The target is an HTH cro/C1-type domain-containing protein, or one domain of it: MPRSTGSPPWVVDNRRRVGEQIRAARLRAQLTQEAVANRCEMERPNYVRIERGQASATLDTLFLIANALGVPLADLVR

The starting binder is a nanobody (VHH): QVQLQESGGGLVQPGGSLRLSCAASGSISSINVIGWYRQAPGKQREQVATIGSTGKLKYADSVKGRFTISRDNAKNTVYLQMNSLKPEDTAVYYCNAFRRGIYGVGNDSWGQGTQVTVSS

The predicted pose of the binder on its target:
Amino acid sequence: MPRSTGSPPWVVDNRRRVGEQIRAARLRAQLTQEAVANRCEMERPNYVRIERGQASATLDTLFLIANALGVPLADLVR
Amino acid sequence: QVQLQESGGGLVQPGGSLRLSCAASGSISSINVIGWYRQAPGKQREQVATIGSTGKLKYADSVKGRFTISRDNAKNTVYLQMNSLKPEDTAVYYCNAFRRGIYGVGNDSWGQGTQVTVSS
């Protein structure tokens, strides 16, 4: 995929790690992907791609996700 | 935090109707997402119907055309009209109110739930 040539492997690895932390926080909150996407006012597929590390979420989107999950953004990106 | 109390559940035959009510202890006009979730035994809790901050309504595919969500801000109450009920609608129904936090941490409140059983 041409976009992946613009992202070093270590960046891609960290994007996937953040996605997994988002997923873990969602599961602890007992929310479905659709519920979180609804709270973020985004389409469910776009949210799912972020959880899988397949999309580079904007800072605004990350704040919306953290807010929807009831955790500080720091917990998702550490 | 707003406190939520559900009512209106019960036993009903397939094809029947029920109206659930969710009474809030405070104003619901500033809530970002408010609505109904349900959890059947052994299943994950799922979103059923919600009202967003702009008034946008969302429904699970399995209930579209049969369920209607509405709210009365003066009474701080949200309703779920459930028509054409099916056995697969059997679950505990929970009311939830989500409010976005001004410092990036939102919060939500859950009711205690009301049982809906659809069986002949």
């Amino acid at each position: 995929m041409p976009r992946s040539t613009g992202s070093p492997p270590w960046v891609v690895d960290n994007r996937r790690r953040v996605g997994e932390q988002i997923r873990a926080a969602r599961l602890r909150a007992q929310l479905t992907q659709e519920a979180v996407a609804n709270r973020c006012e985004m389409e469910r597929p776009n949210y799912v791609r972020i959880e899988r590390g397949q999309a580079s979420a904007t800072l605004d989107t990350l704040f919306l996700i953290a807010n929807a999950l009831g955790v500080p953004l720091a917990d998702l990106v550490r | 935090q707003v406190q939520l109390q559900e009512s209106g559940g019960g036993l009903v035959q397939p094809g029947g109707s029920l109206r659930l009510s969710c009474a809030a202890s405070g104003s619901i006009s500033s809530i970002n997402v408010i609505g109904w979730y349900r959890q059947a035994p052994g299943k994950q809790r799922e979103q059923v119907a919600t009202i967003g901050s702009t008034g946008k309504l969302k429904y699970a595919d399995s209930v579209k055309g049969r369920f209607t969500i509405s709210r009365d801000n003066a009474k701080n109450t949200v309703y779920l009209q459930m028509n054409s009920l099916k056995p697969e609608d059997t679950a505990v129904y929970y009311c939830n109110a989500f409010r976005r936090g001004i410092y990036g941490v939102g919060n939500d409140s859950w009711g205690q739930g009301t049982q809906v059983t659809v069986s002949s």

The site includes helical stretches of the target around Glu34, Asn38 and Arg39 and around Asn67 and Ala68, flanked by loops at Gln30 to Thr32 and Gly70 to Pro72. Numbering runs sequentially along each chain, without an antibody scheme. All structures and binding effects here are computed predictions, with no measurement behind them. Each mutant is made from, and compared with, the best design so far, called the working design.

## Mutant 1

The binder receives Thr50→Ser + Phe98→Leu. Thr50, in CDR2, hydrogen-bonds to target Asn38; Phe98, in CDR3, rests against target Arg39, Asn67 and Ala68. Predicted affinity falls, and no reliable binding geometry emerges. Both side chains shrink, so lost packing is a plausible cause.

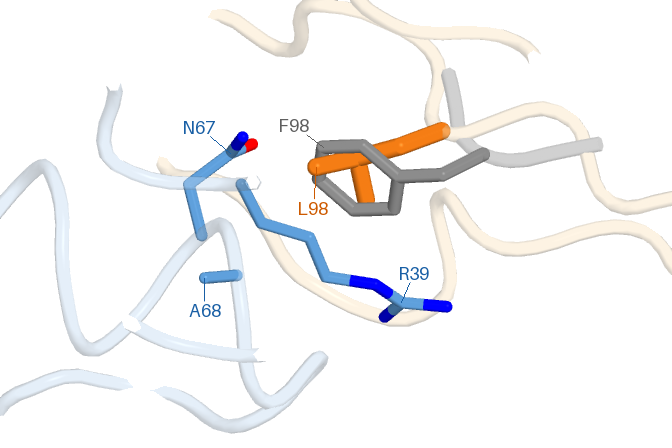
Phe98→Leu beside target Arg39, Asn67 and Ala68, with the old side chain gray, the new one orange and target residues blue. Each close-up shows one of several predicted models, with close polar atoms joined by dashes; a bond that most other predictions lack is treated as absent in the text.

## Mutant 2

In Val33→Leu + Phe98→Trp, the same phenylalanine changes along with a CDR1 valine that touches target Arg39. The mutant outperforms in silico and becomes the working design. Both new residues keep their predecessors' partners, although binder Arg100 loses its hydrogen bond to the Arg39 backbone. Larger nonpolar surfaces probably cover the arginine's long side chain better.

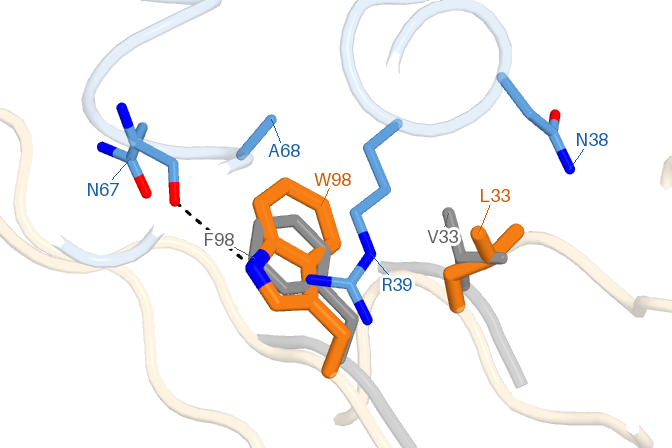
Val33→Leu + Phe98→Trp with target Asn38, Arg39, Asn67 and Ala68.

## Mutant 3

Trp98→Phe + Arg100→Asn + Gly101→Tyr + Gly106→Leu reworks CDR3. Trp98 lies across target Arg39, Asn67 and Ala68, Arg100 pairs with target Glu41 and touches Asn67, and both glycines hydrogen-bond to Asn67 through their backbones. The result is inferior by the score, and its placement is uncertain. Bulky replacements for glycine may distort the loop, though no single cause is isolated.

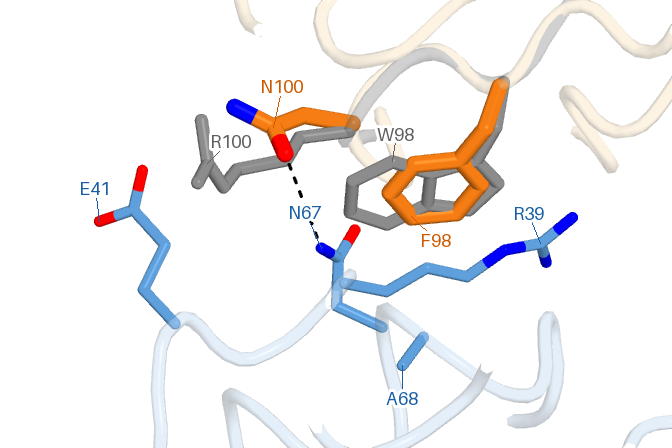
Trp98→Phe + Arg100→Asn near target Arg39, Glu41, Asn67 and Ala68.

## Mutant 4

Lys58→Phe + Arg100→Lys alters a CDR2 lysine lying against target Asn38 and the arginine paired with target Glu41. Predicted affinity rises, and both replacements are kept. Phe58 covers Glu34 as well as Asn38, while Lys100 only grazes Asn67. Binder framework residue Tyr37 now meets target Leu31 and hydrogen-bonds to Arg39. A flat ring against the helix, together with this framework contact, may outweigh the lost salt bridge.

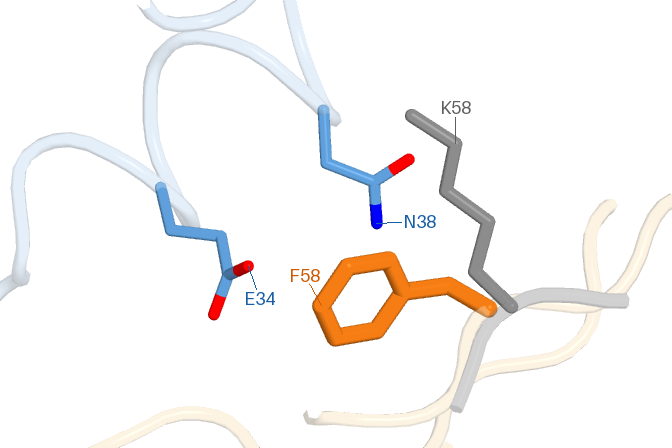
Lys58→Phe beside target Glu34 and Asn38.

## Mutant 5

Phe58→Trp + Lys100→Tyr enlarges the ring on target Glu34 and Asn38 and replaces the lysine at the edge of Asn67. This mutant underperforms badly in silico. Trp58 keeps the same partners and Tyr100 merely brushes Leu64 and Asn67, but binder Tyr37 loses Leu31 and Arg39. The extra bulk may unseat the framework.

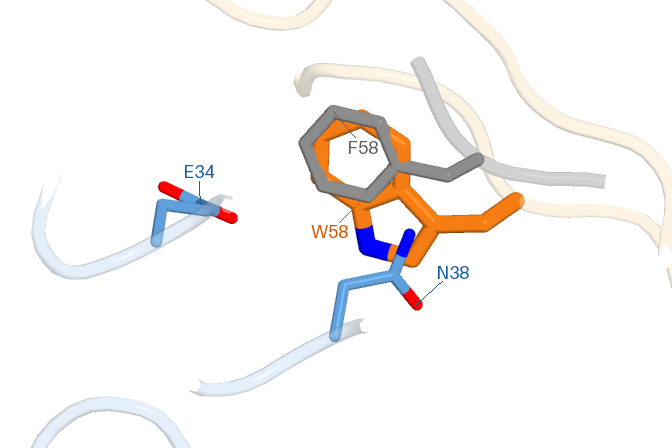
Phe58→Trp beside target Glu34 and Asn38.

## Mutant 6

With Lys100→Arg + Gly101→Gln, the changes are to a lysine that scarcely reaches target Asn67 and a glycine whose backbone bonds to it. Predicted affinity falls. Arg100 touches Asn67 and bonds to the Arg39 backbone, and Gln101 preserves the glycine's bond. However, binder Tyr37 loses its hydrogen bond to Arg39, and binder Gly104 its main-chain bond to Asn67, so the local gain seems to cost more elsewhere.

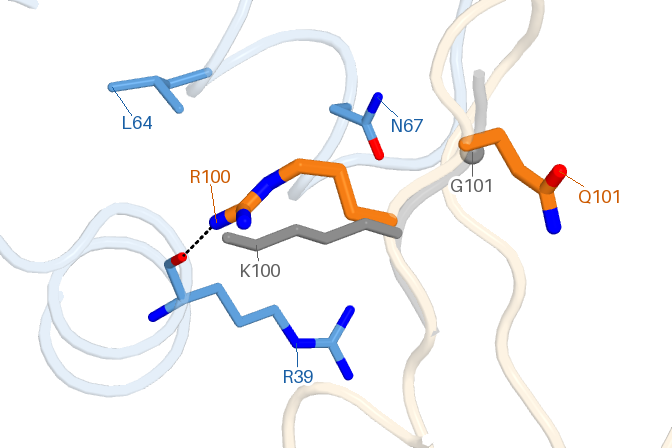
Lys100→Arg + Gly101→Gln with target Arg39, Leu64 and Asn67.

## Mutant 7

The replacements are Thr50→His + Trp98→Tyr + Lys100→His + Gly106→Gln. Thr50 bonds to target Asn38, Trp98 spans Arg39, Asn67 and Ala68, Lys100 skims Asn67, and the Gly106 backbone bonds to it. By the score the mutant is far inferior, and the model cannot place it with confidence. Disturbing both helical patches at once may leave too little to orient the binder.

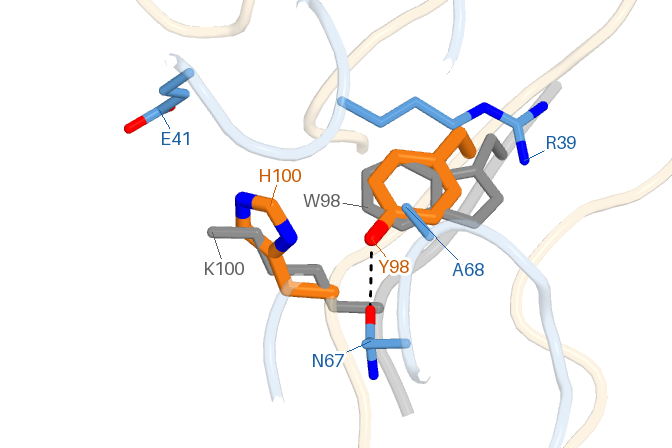
Trp98→Tyr + Lys100→His near target Arg39, Glu41, Asn67 and Ala68.

## Mutant 8

Phe58→Lys + Trp98→Phe returns two starting residues, in place of the rings on target Glu34 and Asn38 and on Arg39, Asn67 and Ala68. The pair underperforms in silico. Lys58 forms a salt bridge with Glu34, Phe98 keeps the tryptophan's partners, and binder Asp108 gains packing on Arg39, yet binder Tyr37 lets go of Leu31 and Arg39. Charge pairing at an exposed glutamate apparently cannot repay the lost aromatic surface.

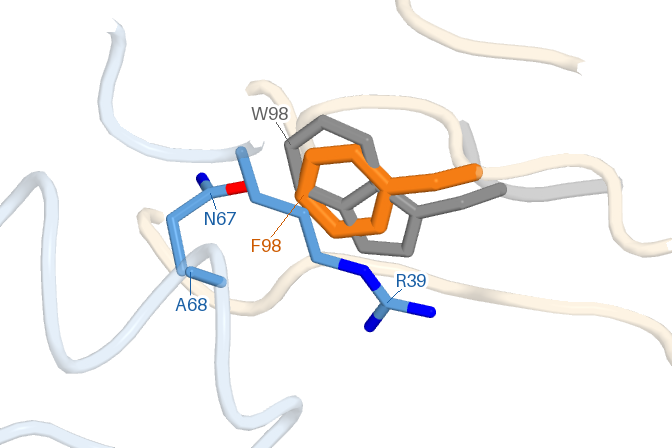
Trp98→Phe with target Arg39, Asn67 and Ala68.

## Mutant 9

Lys100→Glu + Tyr103→Thr reverses the charge at the fringe of target Asn67 and shrinks a CDR3 residue with no lasting target contact. The mutant is superior by the score and is carried forward. Glu100 settles against Asn67, and the binder's Gly104 backbone gains a further hydrogen bond to it. Glu100 shows no salt bridge, so a better-seated loop, owed to either replacement, is the likelier explanation.

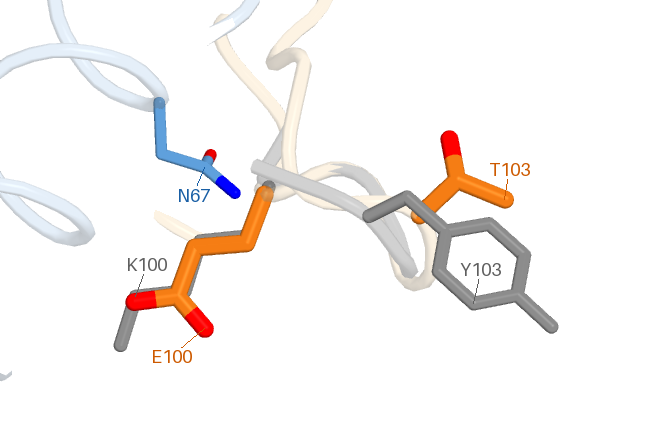
Lys100→Glu + Tyr103→Thr with target Asn67.

## Mutant 10

In Leu33→Glu + Leu57→Ile + Phe58→Tyr + Glu100→Arg, the outgoing Leu33 covers target Asn38 and Arg39, Phe58 covers Glu34 and Asn38, Glu100 touches Asn67, and Leu57 has no regular partner. Predicted affinity falls steeply. Glu33 pairs with Arg39 and Arg100 still touches Asn67, but positions 33, 47 and 58 of the binder all lose packing on Asn38. Framework hydrogen bonds to Arg39 and Leu31 also disappear. The salt bridge seems a poor trade for a close fit.

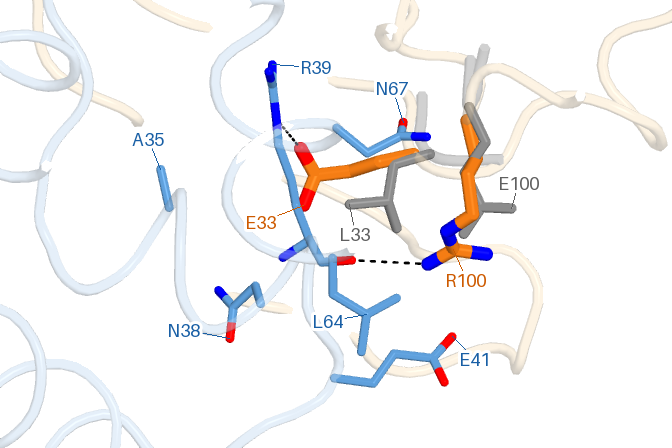
Leu33→Glu + Glu100→Arg among target Ala35, Asn38, Arg39, Glu41, Leu64 and Asn67.

## Mutant 11

Val105→Tyr + Asp108→Asn changes the valine on the target's Gly70, Val71 and Pro72 and the aspartate salt-bridged to Arg39. In silico, it underperforms by a wide margin. Tyr105 stays on that loop, while Asn108 offers Arg39 only a neutral hydrogen bond. Binder Trp98 gains a bond to the Asn67 backbone, but Gly104 loses one, and framework Arg45 releases target Ala29 and Gln30. Lost charge and added bulk could both contribute.

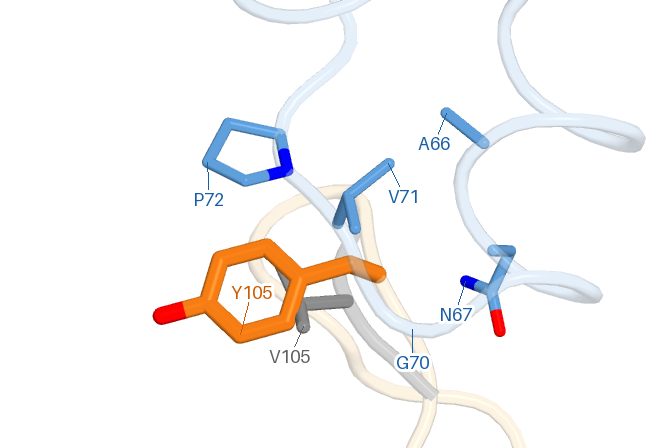
Val105→Tyr with target Ala66, Asn67, Gly70, Val71 and Pro72.

## Mutant 12

Phe58→Arg + Asn96→Trp + Gly104→Lys + Val105→His spans the interface. Phe58 lies on target Glu34 and Asn38, Asn96 grazes Arg39, the Gly104 backbone bonds to Asn67, and Val105 sits on Gly70 to Pro72. Predicted affinity falls sharply, and the binder shifts. Arg58 pairs with Glu34, and new polar links reach target Glu41, Met42 and Glu43, while Trp96 hardly meets Arg39. Lys104 and His105 disengage, and the framework leaves target Leu31 and Thr32, losses that probably dominate.

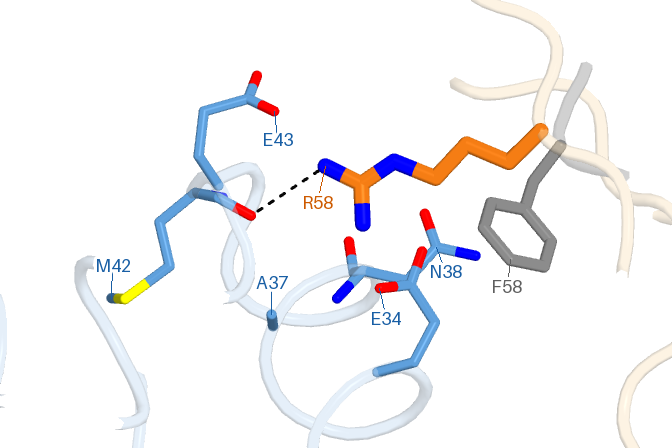
Phe58→Arg with target Glu34, Ala37, Asn38, Met42 and Glu43.

## Mutant 13

Asn96→Phe + Gly106→Asn replaces a residue in light contact with target Arg39 and a glycine backbone-bonded to Asn67. The result is much inferior by the score, with no dependable binding mode. Every replacement of Gly106 so far has left the placement uncertain, suggesting that the loop needs glycine there, although it has never changed alone.

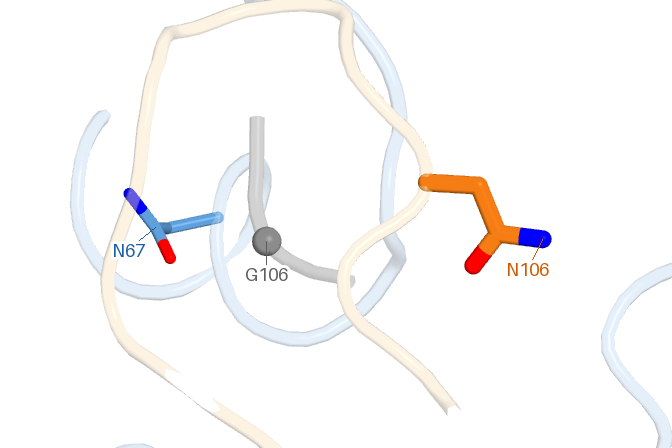
Gly106→Asn near target Asn67, with the mutant laid onto the earlier design's pose.

## Mutant 14

Leu33→Val + Gly101→Asn shortens the side chain on target Asn38 and Arg39 and replaces another glycine bonded to Asn67. Predicted affinity falls. Asn101 retains the backbone bond, but Val33 loses Arg39 and barely reaches Asn38. Despite new contacts with target Ala35 and Asn67, binder Tyr37 loses its bond to Arg39, and Gln44 leaves target Leu31 and Thr32. Leucine's reach probably helps seat this side.

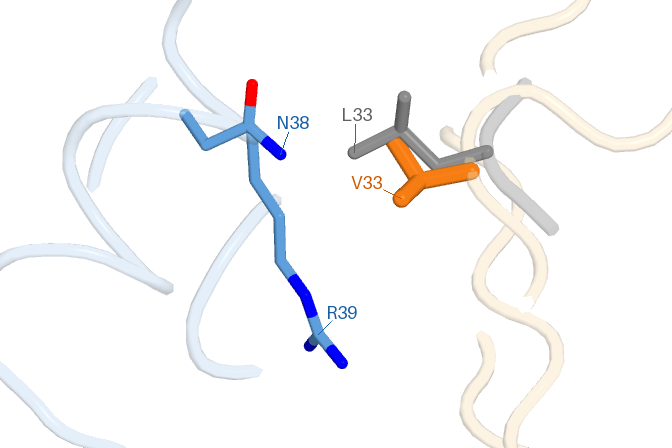
Leu33→Val beside target Asn38 and Arg39.

## Mutant 15

Asn32→Ser + Val105→Ile involves a CDR1 residue without a steady partner and the valine on target Gly70 to Pro72. Predicted affinity is essentially unchanged, so the working design stands. Ser32 is likewise unengaged and Ile105 touches the same loop, which appears to accept either branched side chain.

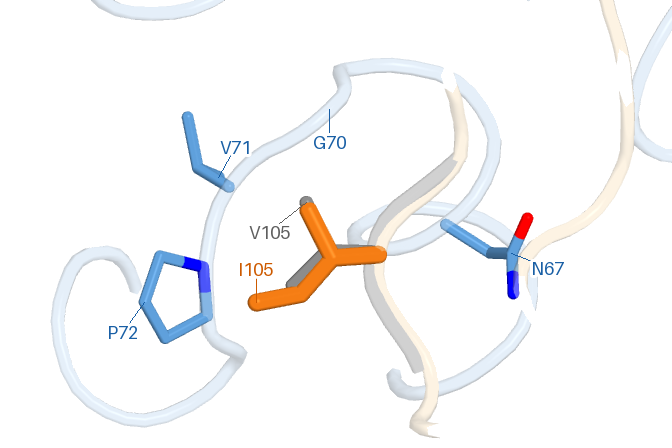
Val105→Ile with target Asn67, Gly70, Val71 and Pro72.

## Mutant 16

Phe58→Pro + Glu100→Phe exchanges the ring on target Glu34 and Asn38 and the glutamate on Asn67. The mutant heavily underperforms in silico, and no trustworthy complex is obtained. Proline removes the aromatic face and may disrupt the binder's strand, though Phe100 could also be responsible.

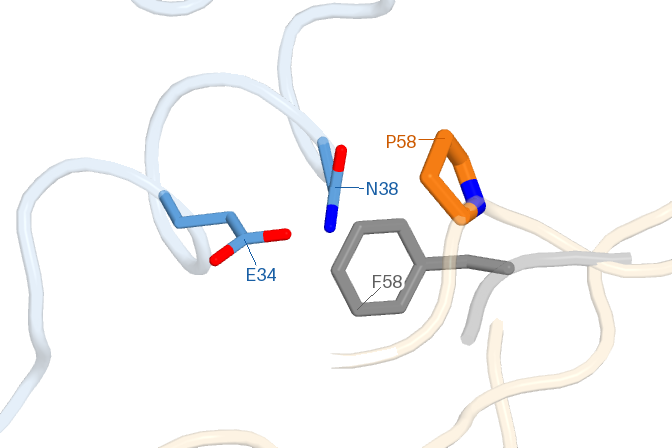
Phe58→Pro near target Glu34 and Asn38.

## Mutant 17

Gly104→Tyr + Val105→Trp puts rings in place of a glycine backbone-bonded to target Asn67 and the valine on Gly70 to Pro72. This is inferior by the score. Trp105 keeps the valine's partners, but Tyr104 loses the hydrogen bonding and only skims Asn67 and Val71. The bulk probably holds the backbone away from the target.

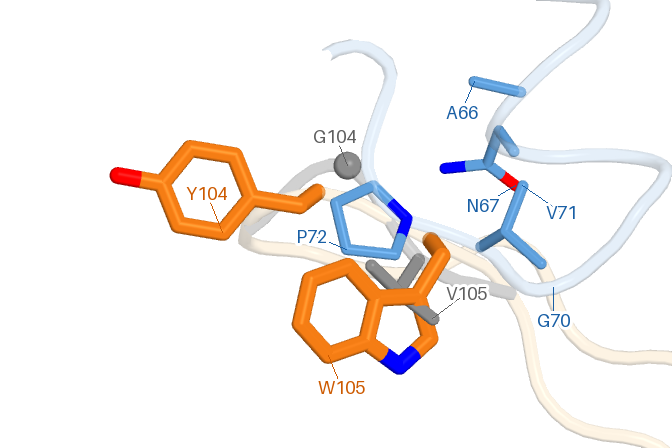
Gly104→Tyr + Val105→Trp with target Ala66, Asn67, Gly70, Val71 and Pro72.

## Mutant 18

Gly52→Ser + Gly101→Gln + Val105→Ile + Asn107→Thr comes next. The Gly101 backbone bonds to target Asn67 and Val105 rests on Gly70 to Pro72; Gly52 and Asn107 have no consistent partners. Predicted affinity rises, and all four replacements enter the working design. Gln101 and Ile105 keep the old contacts, while binder Gly104 gives up part of its bonding to Asn67. The contacts do not explain the gain.

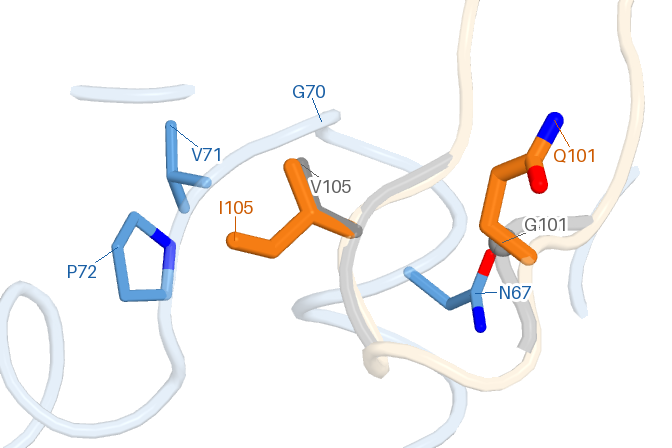
Gly101→Gln + Val105→Ile with target Asn67, Gly70, Val71 and Pro72.

## Mutant 19

Phe58→Lys + Glu100→Phe again changes the ring on target Glu34 and Asn38 and the glutamate against Asn67. By the score, it is greatly inferior. Lys58 retains only Asn38, Phe100 scarcely meets Asn67, and binder Tyr37 parts from Leu31 and Arg39. The same Tyr37 loss accompanied Lys58 in mutant 8, suggesting that Phe58 helps position the framework.

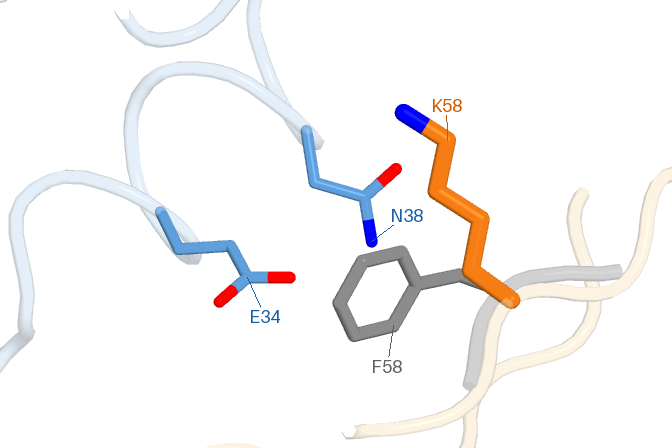
Phe58→Lys beside target Glu34 and Asn38.

## What the predictions favor

Mutant 18 is the best design overall, far superior to the start by the score, with a confidently predicted interface: QVQLQESGGGLVQPGGSLRLSCAASGSISSINLIGWYRQAPGKQREQVATISSTGKLFYADSVKGRFTISRDNAKNTVYLQMNSLKPEDTAVYYCNAWREQITGIGTDSWGQGTQVTVSS

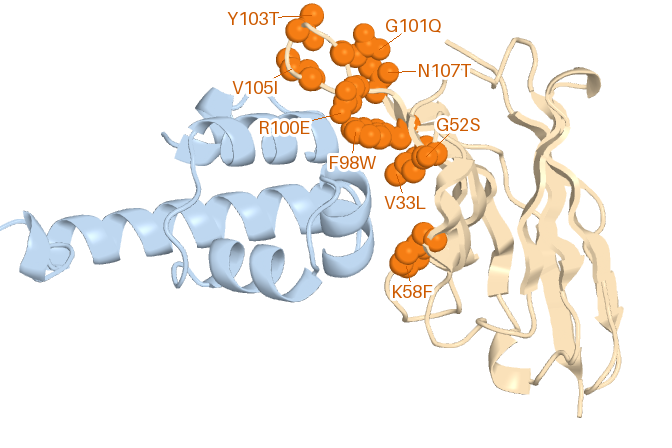
The final complex, with the target pale blue, the binder pale orange and side chains that differ from the start as orange spheres.

Around target Glu34, Asn38 and Arg39, the predictions favor nonpolar cover from the binder's Leu33, Phe58 and Trp98, alongside polar partners: Gln47 and Thr50 for Asn38, and Tyr37, Asn96 and negatively charged Asp108 for Arg39. Framework Tyr37, Gln44 and Arg45 extend the interface over target Ala29 to Thr32, and losses there often accompany lower predicted affinity.

Target Asn67 is held largely by the CDR3 backbone. The models favor glycine at binder positions 104 and 106, tolerate glutamine at 101, and do best with glutamate at 100. Valine or isoleucine at 105 suits the target's Gly70 to Pro72 loop.

The predictions disfavor trading packing at 33 or 58 for salt bridges, shrinking Trp98, and placing rings at 96, 100, 104 or 105. Because every mutant combines replacements, these preferences are inferences from patterns, and actual binding remains untested.